User: How does an antibody grip a surface where flexible, positively charged lysines and arginines sit beside nonpolar patches on strands and an adjoining loop? The target is the bacterial UPF0235 protein A2359_04885, and the binder is an Fv.

Target sequence: MRIYVRVTPRAGKNEVLKISEGEYKVKVTAPPERGRANEKVIELLACHFEVPKSLVKIIAGKTARVKIIDVG

Starting Fv: VH: QVQLQQSGAELVRPGASVTLSCKASGYTFTRLDIHWVKQTPVHGLEWIGTIFPGDGDTAYNQKFKGKAILTAGKSSSTAYMELRSLTSEDSAVYYCTGQLLDLIYWGQGTLVTVSA VL: DVVMTQTPLSLPVSLGDQASISCRSSQSLVDSDGYADLHWYLQKPGQSPNLLIYKVSDRASGVPDRFSGSGSGTDFTLKISRVEAEDLGVYFCSQLGFSPPTFGGGTKLEIK

The two are predicted to dock like this:
Amino acid sequence: MRIYVRVTPRAGKNEVLKISEGEYKVKVTAPPERGRANEKVIELLACHFEVPKSLVKIIAGKTARVKIIDVG
Amino acid sequence: QVQLQQSGAELVRPGASVTLSCKASGYTFTRLDIHWVKQTPVHGLEWIGTIFPGDGDTAYNQKFKGKAILTAGKSSSTAYMELRSLTSEDSAVYYCTGQLLDLIYWGQGTLVTVSA
Amino acid sequence: DVVMTQTPLSLPVSLGDQASISCRSSQSLVDSDGYADLHWYLQKPGQSPNLLIYKVSDRASGVPDRFSGSGSGTDFTLKISRVEAEDLGVYFCSQLGFSPPTFGGGTKLEIK
């Protein structure tokens, strides 16, 4: 499935919040340095949807706060 | 279409401050990343910083920390950049850009001239 | 900072020629997924820059297919298959993957 994700880096805690159908907010403690915040986002979504990390892919907006992500 | 309309040219004195504006339309303002870019003949294009209006979060190029202050008005769909303690080195064209996923849209630019 | 070096600085052409512009980064722009946030812009005389190519090779909306981008690692190329008068101006590359985002110094495409 394809979801929109709003990412907040350098947050106080890691969490995944469903905002509406197909829209999520993901907070990560990781800094926004290249790849680190994105890696944690993938990790948290994989855990939340109970799928392997290899099935979670950022398909658009890798350098933007709002991303499109495929799960499964 | 994301469109960005910037405020008009500024002629200012050394030591003063100026605030530039960038009005966005054609997409949800709070879902854009707004970048500010300086253009001079000597240094070319330089990123100043970024604001995400959705939560007000900012990131700055270290070179411009203390020089530039980025803010946004959600209700007006307008991003702002204050330039402080102006010197002749701050004379430039300043652009705002809107980033939507992987796409980048440019405002028309604002000329700032710092003159005694 | 990641340094973006463009060559040539000036590229004189005749209309209808093929043009090729190089952008080289001081470190690899390719992430662990094989993506690079390397973009190309055209600044026509008296105008702001406009996005031409994003993510190395994807054309922005309305950009003619005579524009193509390629490359990987540290070496990237913008090609124009048949230069038209509206293609004249200054071309910039940029990277967004590293903080701060940085730009190349520009390549001026101009008539011989």
């Amino acid at each position: 499935m394809r979801i929109y994700v709003r990412v907040t880096p350098r947050a106080g805690k890691n969490e995944v919040l469903k905002i509406s159908e197909g829209e999520y907010k993901v907070k990560v403690t990781a800094p926004p340095e290249r790849g680190r915040a994105n890696e944690k986002v993938i990790e948290l979504l994989a855990c939340h949807f109970e799928v392997p990390k290899s099935l979670v892919k950022i398909i658009a907006g890798k350098t933007a706060r709002v991303k499109i992500i495929d799960v499964g | 279409q994301v469109q960005l309309q910037q405020s008009g040219a500024e002629l200012v004195r050394p030591g003063a401050s100026v605030t530039l504006s960038c009005k966005a339309s054609g997409y949800t303002f709070t879902r854009l990343d707004i970048h500010w870019v300086k253009q001079t003949p000597v240094h070319g294009l330089e990123w100043i910083g970024t604001i995400f209006p959705g939560d007000g979060d900012t990131a700055y190029n270290q070179k411009f920390k203390g020089k530039a202050i980025l803010t946004a008005g959600k209700s007006s769909s307008t991003a702002y950049m204050e330039l402080r303690s102006l010197t002749s080195e701050d004379s430039a064209v300043y652009y705002c850009t809107g980033q939507l996923l992987d796409l980048i849209y440019w405002g028309q630019g604002t000329l700032v001239t710092v003159s005694a | 900072d990641v340094v973006m070096t463009q060559t040539p600085l000036s590229l004189p052409v005749s209309l209808g020629d093929q043009a090729s512009i190089s952008c080289r980064s001081s470190q690899s722009l390719v992430d662990s997924d094989g993506y690079a946030d390397l973009h190309w812009y055209l600044q026509k005389p008296g105008q702001s820059p406009n996005l031409l190519i994003y993510k190395v090779s994807d054309r922005a909306s309305g950009v003619p297919d005579r524009f193509s981008g390629s490359g990987s690692g540290t070496d990237f190329t913008l090609k124009i298959s048949r230069v038209e008068a509206e293609d004249l101006g200054v071309y910039f590359c940029s990277q967004l993957g590293f903080s701060p985002p940085t730009f190349g110094g520009g390549t001026k495409l101009e008539i011989k």

Model: Burying charged groups costs them their water, so a binder has to supply polar partners while also fitting the nonpolar surface. The structures and binding effects here are a model's predictions, plausible but unmeasured. Binder residues are marked HC or LC for heavy or light chain, numbered sequentially along each; unmarked residues are the target's.

User: HC Phe52, in CDR-H2, lies against Arg65. What does changing it to Glu do?

Model: Predicted binding is greatly reduced, and the model finds no reliable placement for the mutant. Arg65 already pairs with HC Asp55 and HC Asp57, so it probably gains more from a flat ring than from another carboxylate.

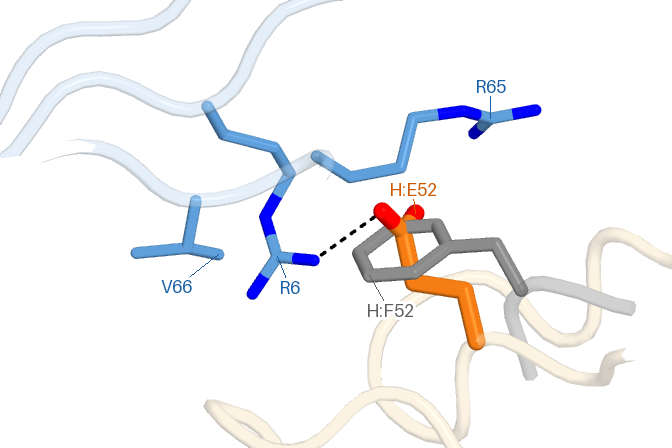
HC Phe52 to Glu beside Arg6, Arg65 and Val66, with the old side chain gray, the new one orange and target residues blue. Here and below, any dashes link polar atoms that lie close in one sampled model; only those that persist from model to model count as bonds in the text.

User: What about HC Leu101 to Val? This CDR-H3 leucine touches Ala60, Gly61, Lys67 and Ile68.

Model: It ranks far lower. Valine keeps those contacts except Lys67, and HC Arg31 now touches Val66. The shorter side chain may fill this largely nonpolar patch less well.

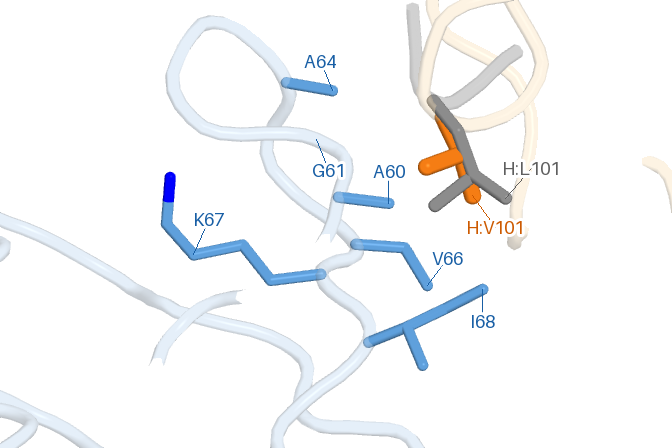
HC Leu101 to Val near Ala60, Gly61, Lys67 and Ile68.

User: LC Leu96, in CDR-L3, rests on Thr63. Suppose it becomes Glu?

Model: The substitution is predicted to be damaging. Glutamate hydrogen-bonds to Thr63, but that may not repay the lost packing and the cost of partly burying a charge.

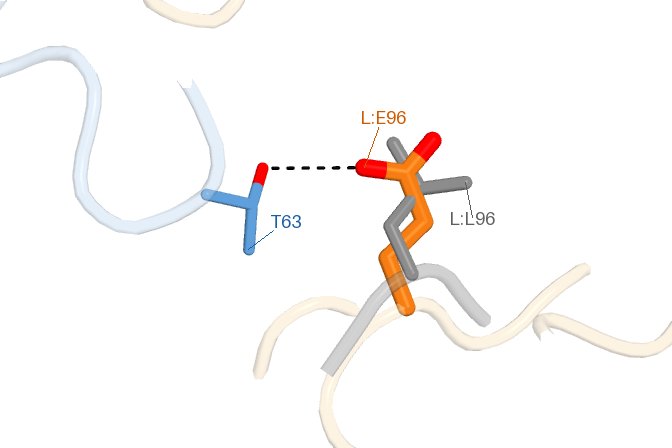
LC Leu96 to Glu beside Thr63.

User: HC Arg31, in CDR-H1, forms a salt bridge with Glu23. How does Trp fare there?

Model: Predicted binding is improved, and this mutant becomes the current lead. Tryptophan gives up the salt bridge and settles against Tyr4 and Val66. Covering that strand surface with a broad ring seems worth more than the ion pair.

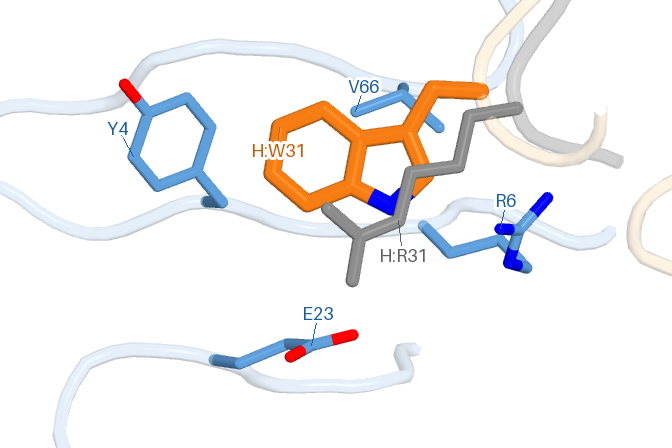
HC Arg31 to Trp among Tyr4, Arg6, Glu23 and Val66.

User: Take HC Gly54 to Ile with HC Asp55 to His. The glycine grazes Arg6, and the aspartate pairs with Arg65.

Model: The pair ranks far below the current lead, with no dependable binding pose. A branched residue might strain CDR-H2, and histidine removes a negative partner for Arg65, but their effects cannot be separated.

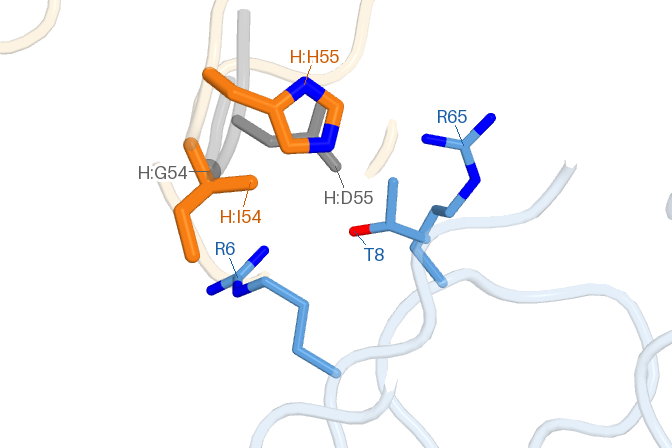
HC Gly54 to Ile and HC Asp55 to His, laid onto the earlier pose near Arg6, Thr8 and Arg65.

User: And LC Leu96, on Thr63, to Asn?

Model: Predicted binding is essentially unchanged, so the current lead stays. Asparagine both packs and hydrogen-bonds with Thr63, while LC Tyr35 loses its packing on Lys62. Compared with glutamate, this suggests that polarity is acceptable here but negative charge is costly.

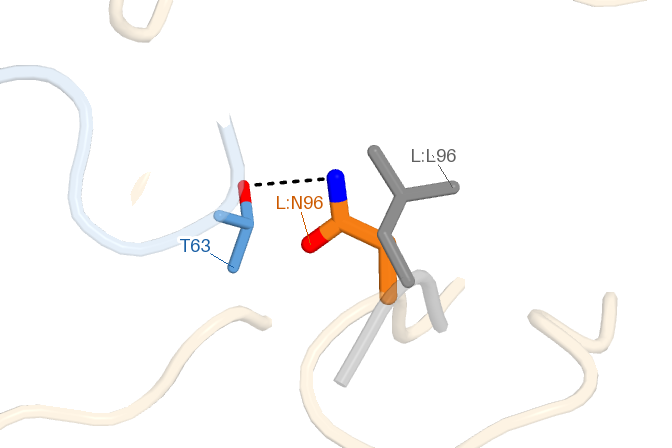
LC Leu96 to Asn beside Thr63.

User: Consider HC Gly54 to Tyr with LC Asp37 to Gln. The glycine skims Arg6, while this CDR-L1 aspartate packs and hydrogen-bonds with Thr63.

Model: This mutant ranks higher and becomes the current lead. HC Tyr54 lies against Arg6 and hydrogen-bonds to Lys25, and LC Gln37 keeps only the packing on Thr63. The salt bridge from HC Asp55 to Arg65 goes, as does LC Tyr35's packing on Lys62. The new tyrosine contacts could outweigh these losses, though either substitution may be responsible.

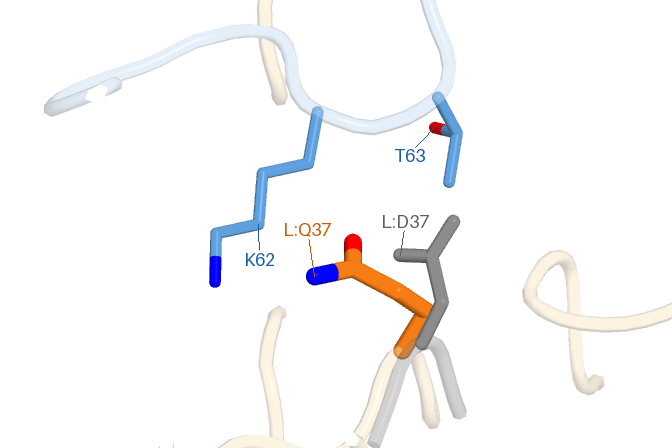
LC Asp37 to Gln near Lys62 and Thr63.

User: What of HC Leu101 to Ile with LC Tyr35 to Asp? The leucine contacts Ala60, Gly61, Lys67 and Ile68; the tyrosine only brushes Lys62.

Model: Together they are predicted to be advantageous, and both carry forward in the current lead. HC Ile101 packs against Ala60, Val66 and Ile68, and LC Asp35 joins LC Asp31 and LC Asp33 in salt-bridging Lys62. Either could explain the gain. Isoleucine also drops Lys67, so valine's trouble more likely lies in its size than in losing that contact.

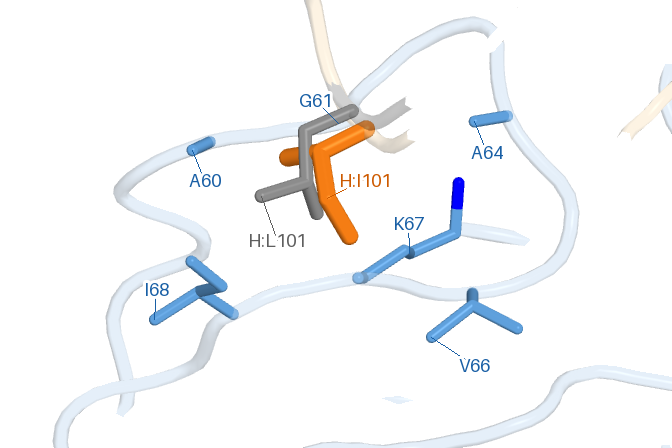
HC Leu101 to Ile among Ala60, Gly61, Val66, Lys67 and Ile68.

User: Now pair HC Phe52 to Glu with HC Asp102 to Gln. The ring lies on Arg65, and the aspartate touches Ala60 and hydrogen-bonds to Gly61's backbone.

Model: Predicted binding is sharply reduced, and no trustworthy pose emerges. HC Glu52 alone does similar harm, so this says little about HC Gln102.

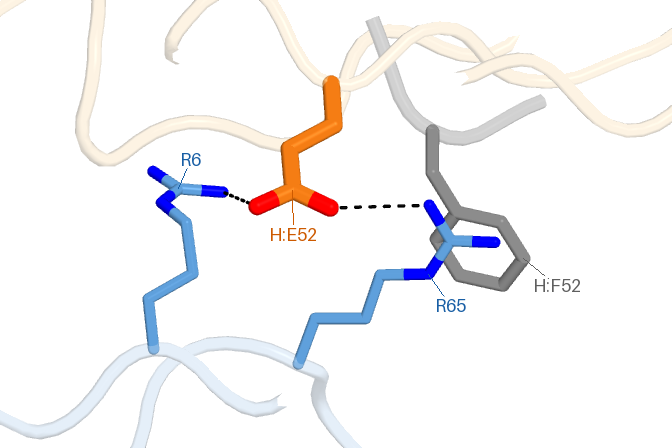
HC Phe52 to Glu near Arg6 and Arg65.

User: How about HC Asp33 to Leu plus HC Gln99 to Ser? The aspartate lies against Arg65 and hydrogen-bonds to its backbone; the glutamine hydrogen-bonds to Thr63 and touches Ala64.

Model: The combination is predicted to be severely damaging, leaving the complex's arrangement uncertain. Leucine's side chain cannot hydrogen-bond and serine may not reach Thr63, so either could loosen the hold on the target loop.

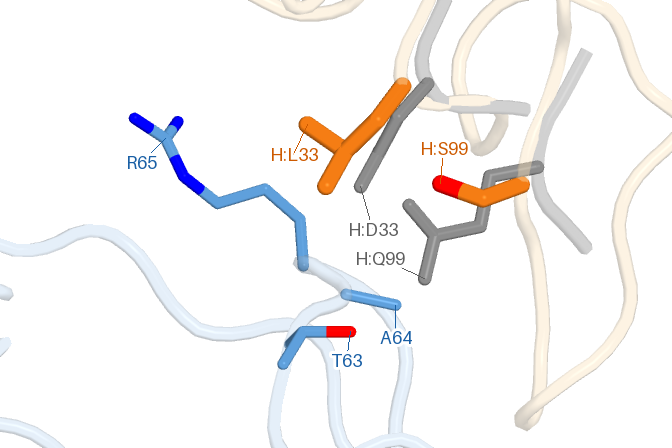
HC Asp33 to Leu and HC Gln99 to Ser, laid onto the earlier pose by Thr63, Ala64 and Arg65.

User: HC Thr30 makes a backbone hydrogen bond with Arg6. What happens with Arg in its place?

Model: The mutant ranks much lower. HC Arg30 scarcely meets Arg6 and the bond disappears; HC Trp31 picks up Glu23, while HC Gln99 leaves Ala64. A long, positive side chain near Arg6 may shift how CDR-H1 sits.

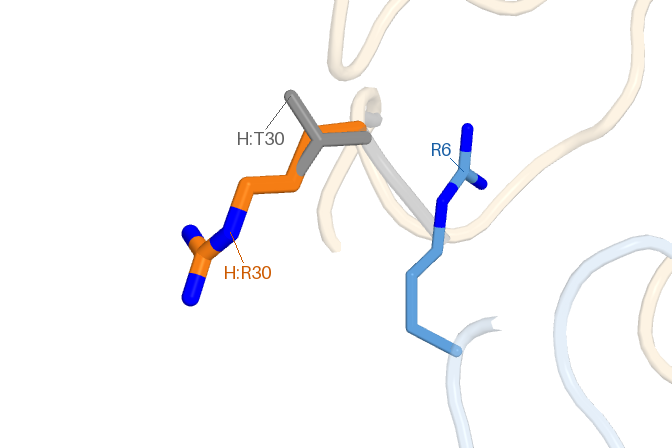
HC Thr30 to Arg beside Arg6.

User: Suppose HC Trp31 goes to Tyr and HC Tyr54 to Gly. The tryptophan covers Tyr4 and Val66, and the tyrosine engages Arg6 and Lys25.

Model: Predicted binding is reduced. HC Tyr31 packs on Arg6 and hydrogen-bonds to Glu23, while HC Gly54 hardly reaches Arg6. HC Asp55 regains its salt bridge to Arg65, and HC Gln99 loses Ala64. Giving up both rings' original contacts is the likely cost, in unknown shares.

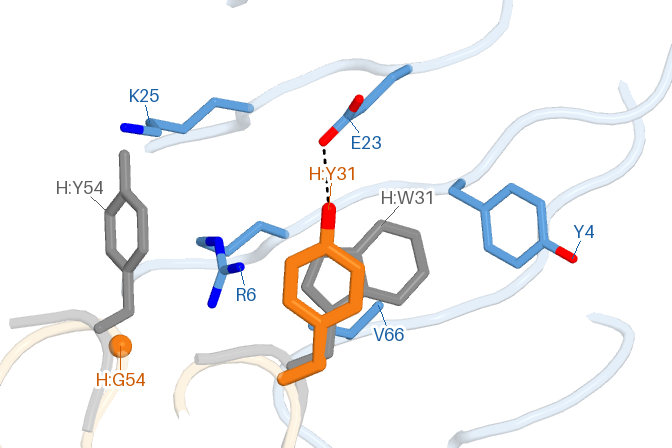
HC Trp31 to Tyr and HC Tyr54 to Gly among Tyr4, Arg6, Glu23, Lys25 and Val66.

User: And HC Asp33 to Phe with HC Asp55 to Pro? The former holds Arg65 by packing and a backbone hydrogen bond; the latter only skims Thr8 and Arg65.

Model: They rank far lower, and the model cannot place the binder with confidence. As with leucine, HC Asp33's hydrogen-bonding group is removed, but proline could also distort CDR-H2.

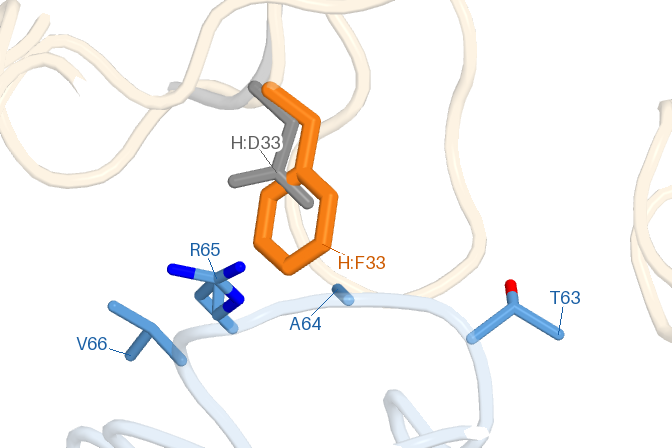
HC Asp33 to Phe, laid onto the earlier pose near Thr63, Ala64, Arg65 and Val66.

User: What about HC Trp31 to Tyr with HC Gln99 to Ile? The tryptophan rests on Tyr4 and Val66; the glutamine hydrogen-bonds to Thr63 and packs on Ala64.

Model: This pairing is predicted to be damaging. HC Tyr31 hydrogen-bonds to Glu23 in place of tryptophan's packing, and HC Ile99 merely grazes Ala64, with no bond to Thr63. Either loss could account for it.

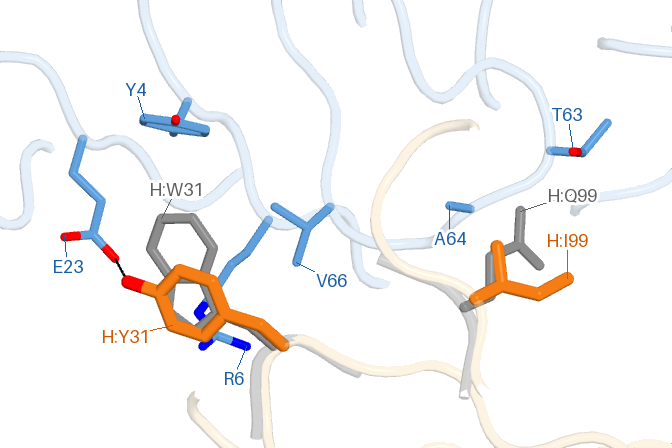
HC Trp31 to Tyr and HC Gln99 to Ile near Tyr4, Glu23, Thr63, Ala64 and Val66.

User: HC Tyr54 lies on Arg6 and hydrogen-bonds to Lys25. What does Leu alone do there?

Model: It ranks below the current lead. Leucine makes only glancing contact with Arg6 and cannot hydrogen-bond to Lys25. HC Trp31 now touches Arg6, but HC Thr30 loses its bond there. This suggests that tyrosine's ring and hydroxyl offer something nonpolar bulk does not.

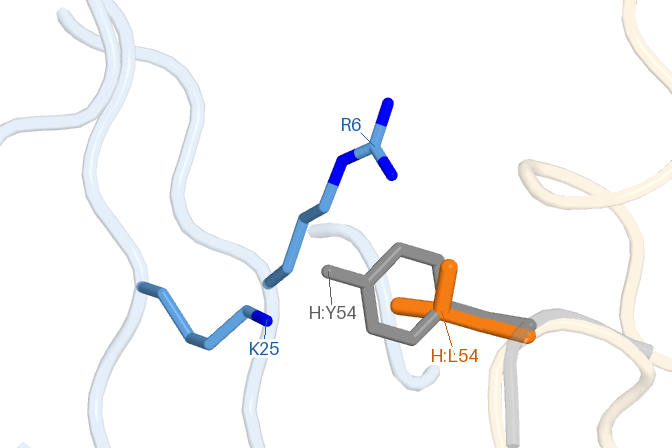
HC Tyr54 to Leu beside Arg6 and Lys25.

User: Consider HC Thr30 to Ile with HC Tyr54 to Arg. Both old residues contact Arg6, and the tyrosine also reaches Lys25.

Model: Predicted binding is heavily reduced. HC Ile30 has no stable target contact, and HC Arg54 presses its positive charge close to Arg6, while HC Ile101 gains Gly61. Repulsion and the lost hydrogen bonds may both contribute.

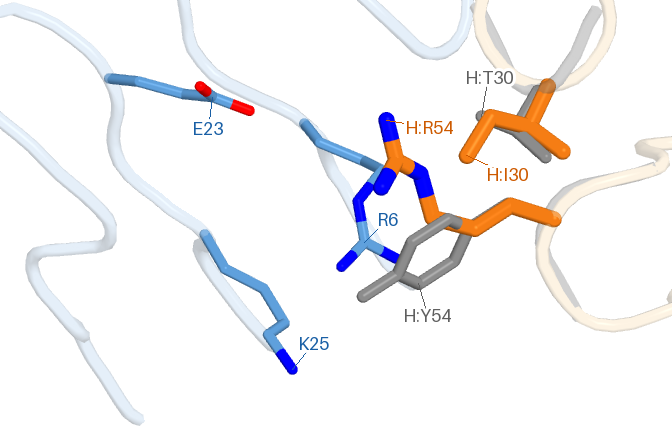
HC Thr30 to Ile and HC Tyr54 to Arg near Arg6, Glu23 and Lys25.

User: What if HC Trp31, on Tyr4 and Val66, returns to Arg, and HC Tyr54, on Arg6 and Lys25, returns to Gly?

Model: The mutant ranks lower. HC Arg31 recovers its salt bridge with Glu23 but sits near the like-charged Arg6, and HC Gly54 makes no lasting contact. HC Asp55 pairs with Arg65 again. The restored ion pairs apparently do not make up for the rings.

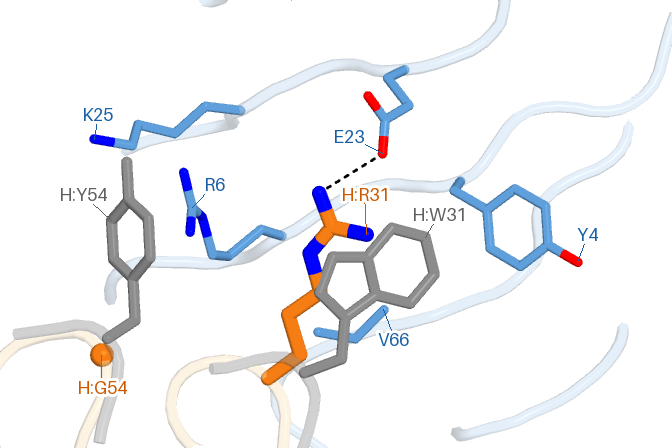
HC Trp31 to Arg and HC Tyr54 to Gly among Tyr4, Arg6, Glu23, Lys25 and Val66.

User: Which design comes out best, and what does this target want?

Model: The best carries HC Arg31 to Trp, HC Gly54 to Tyr, HC Leu101 to Ile, LC Tyr35 to Asp and LC Asp37 to Gln. It ranks far above the start, with a confidently modelled interface.

Final Fv: VH: QVQLQQSGAELVRPGASVTLSCKASGYTFTWLDIHWVKQTPVHGLEWIGTIFPYDGDTAYNQKFKGKAILTAGKSSSTAYMELRSLTSEDSAVYYCTGQLIDLIYWGQGTLVTVSA VL: DVVMTQTPLSLPVSLGDQASISCRSSQSLVDSDGDAQLHWYLQKPGQSPNLLIYKVSDRASGVPDRFSGSGSGTDFTLKISRVEAEDLGVYFCSQLGFSPPTFGGGTKLEIK

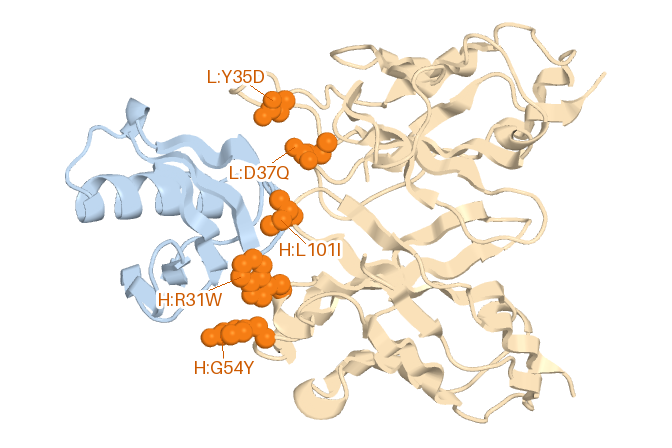
The whole final complex, with the target pale blue, the binder pale orange and side chains that differ from the start as orange spheres.

On the strands, the predictions favor aromatic rings: HC Trp31 over Tyr4 and Val66, and HC Tyr54 against Arg6 with a hydrogen bond to Lys25. HC Thr30 adds a backbone bond with Arg6, and the patch around Ala60 and Ile68 suits a leucine-sized aliphatic residue at HC position 101.

On the loop, they favor keeping HC Phe52 against Arg65, with HC Asp57 supplying the counter-charge and LC Asp31, LC Asp33 and LC Asp35 surrounding Lys62. HC Asp33, HC Gln99 and HC Asp102 hydrogen-bond to Arg65, Thr63 and Gly61 respectively, though none is changed in isolation. Beside Thr63, the neutral LC Gln37 is retained, and LC position 96 accepts Leu or Asn.

The predictions argue against positive charge near Arg6, shortening HC position 101 to Val, and Glu at HC position 52 or LC position 96. Even on this basic surface, they favor acids only in particular places, and not at the expense of good packing.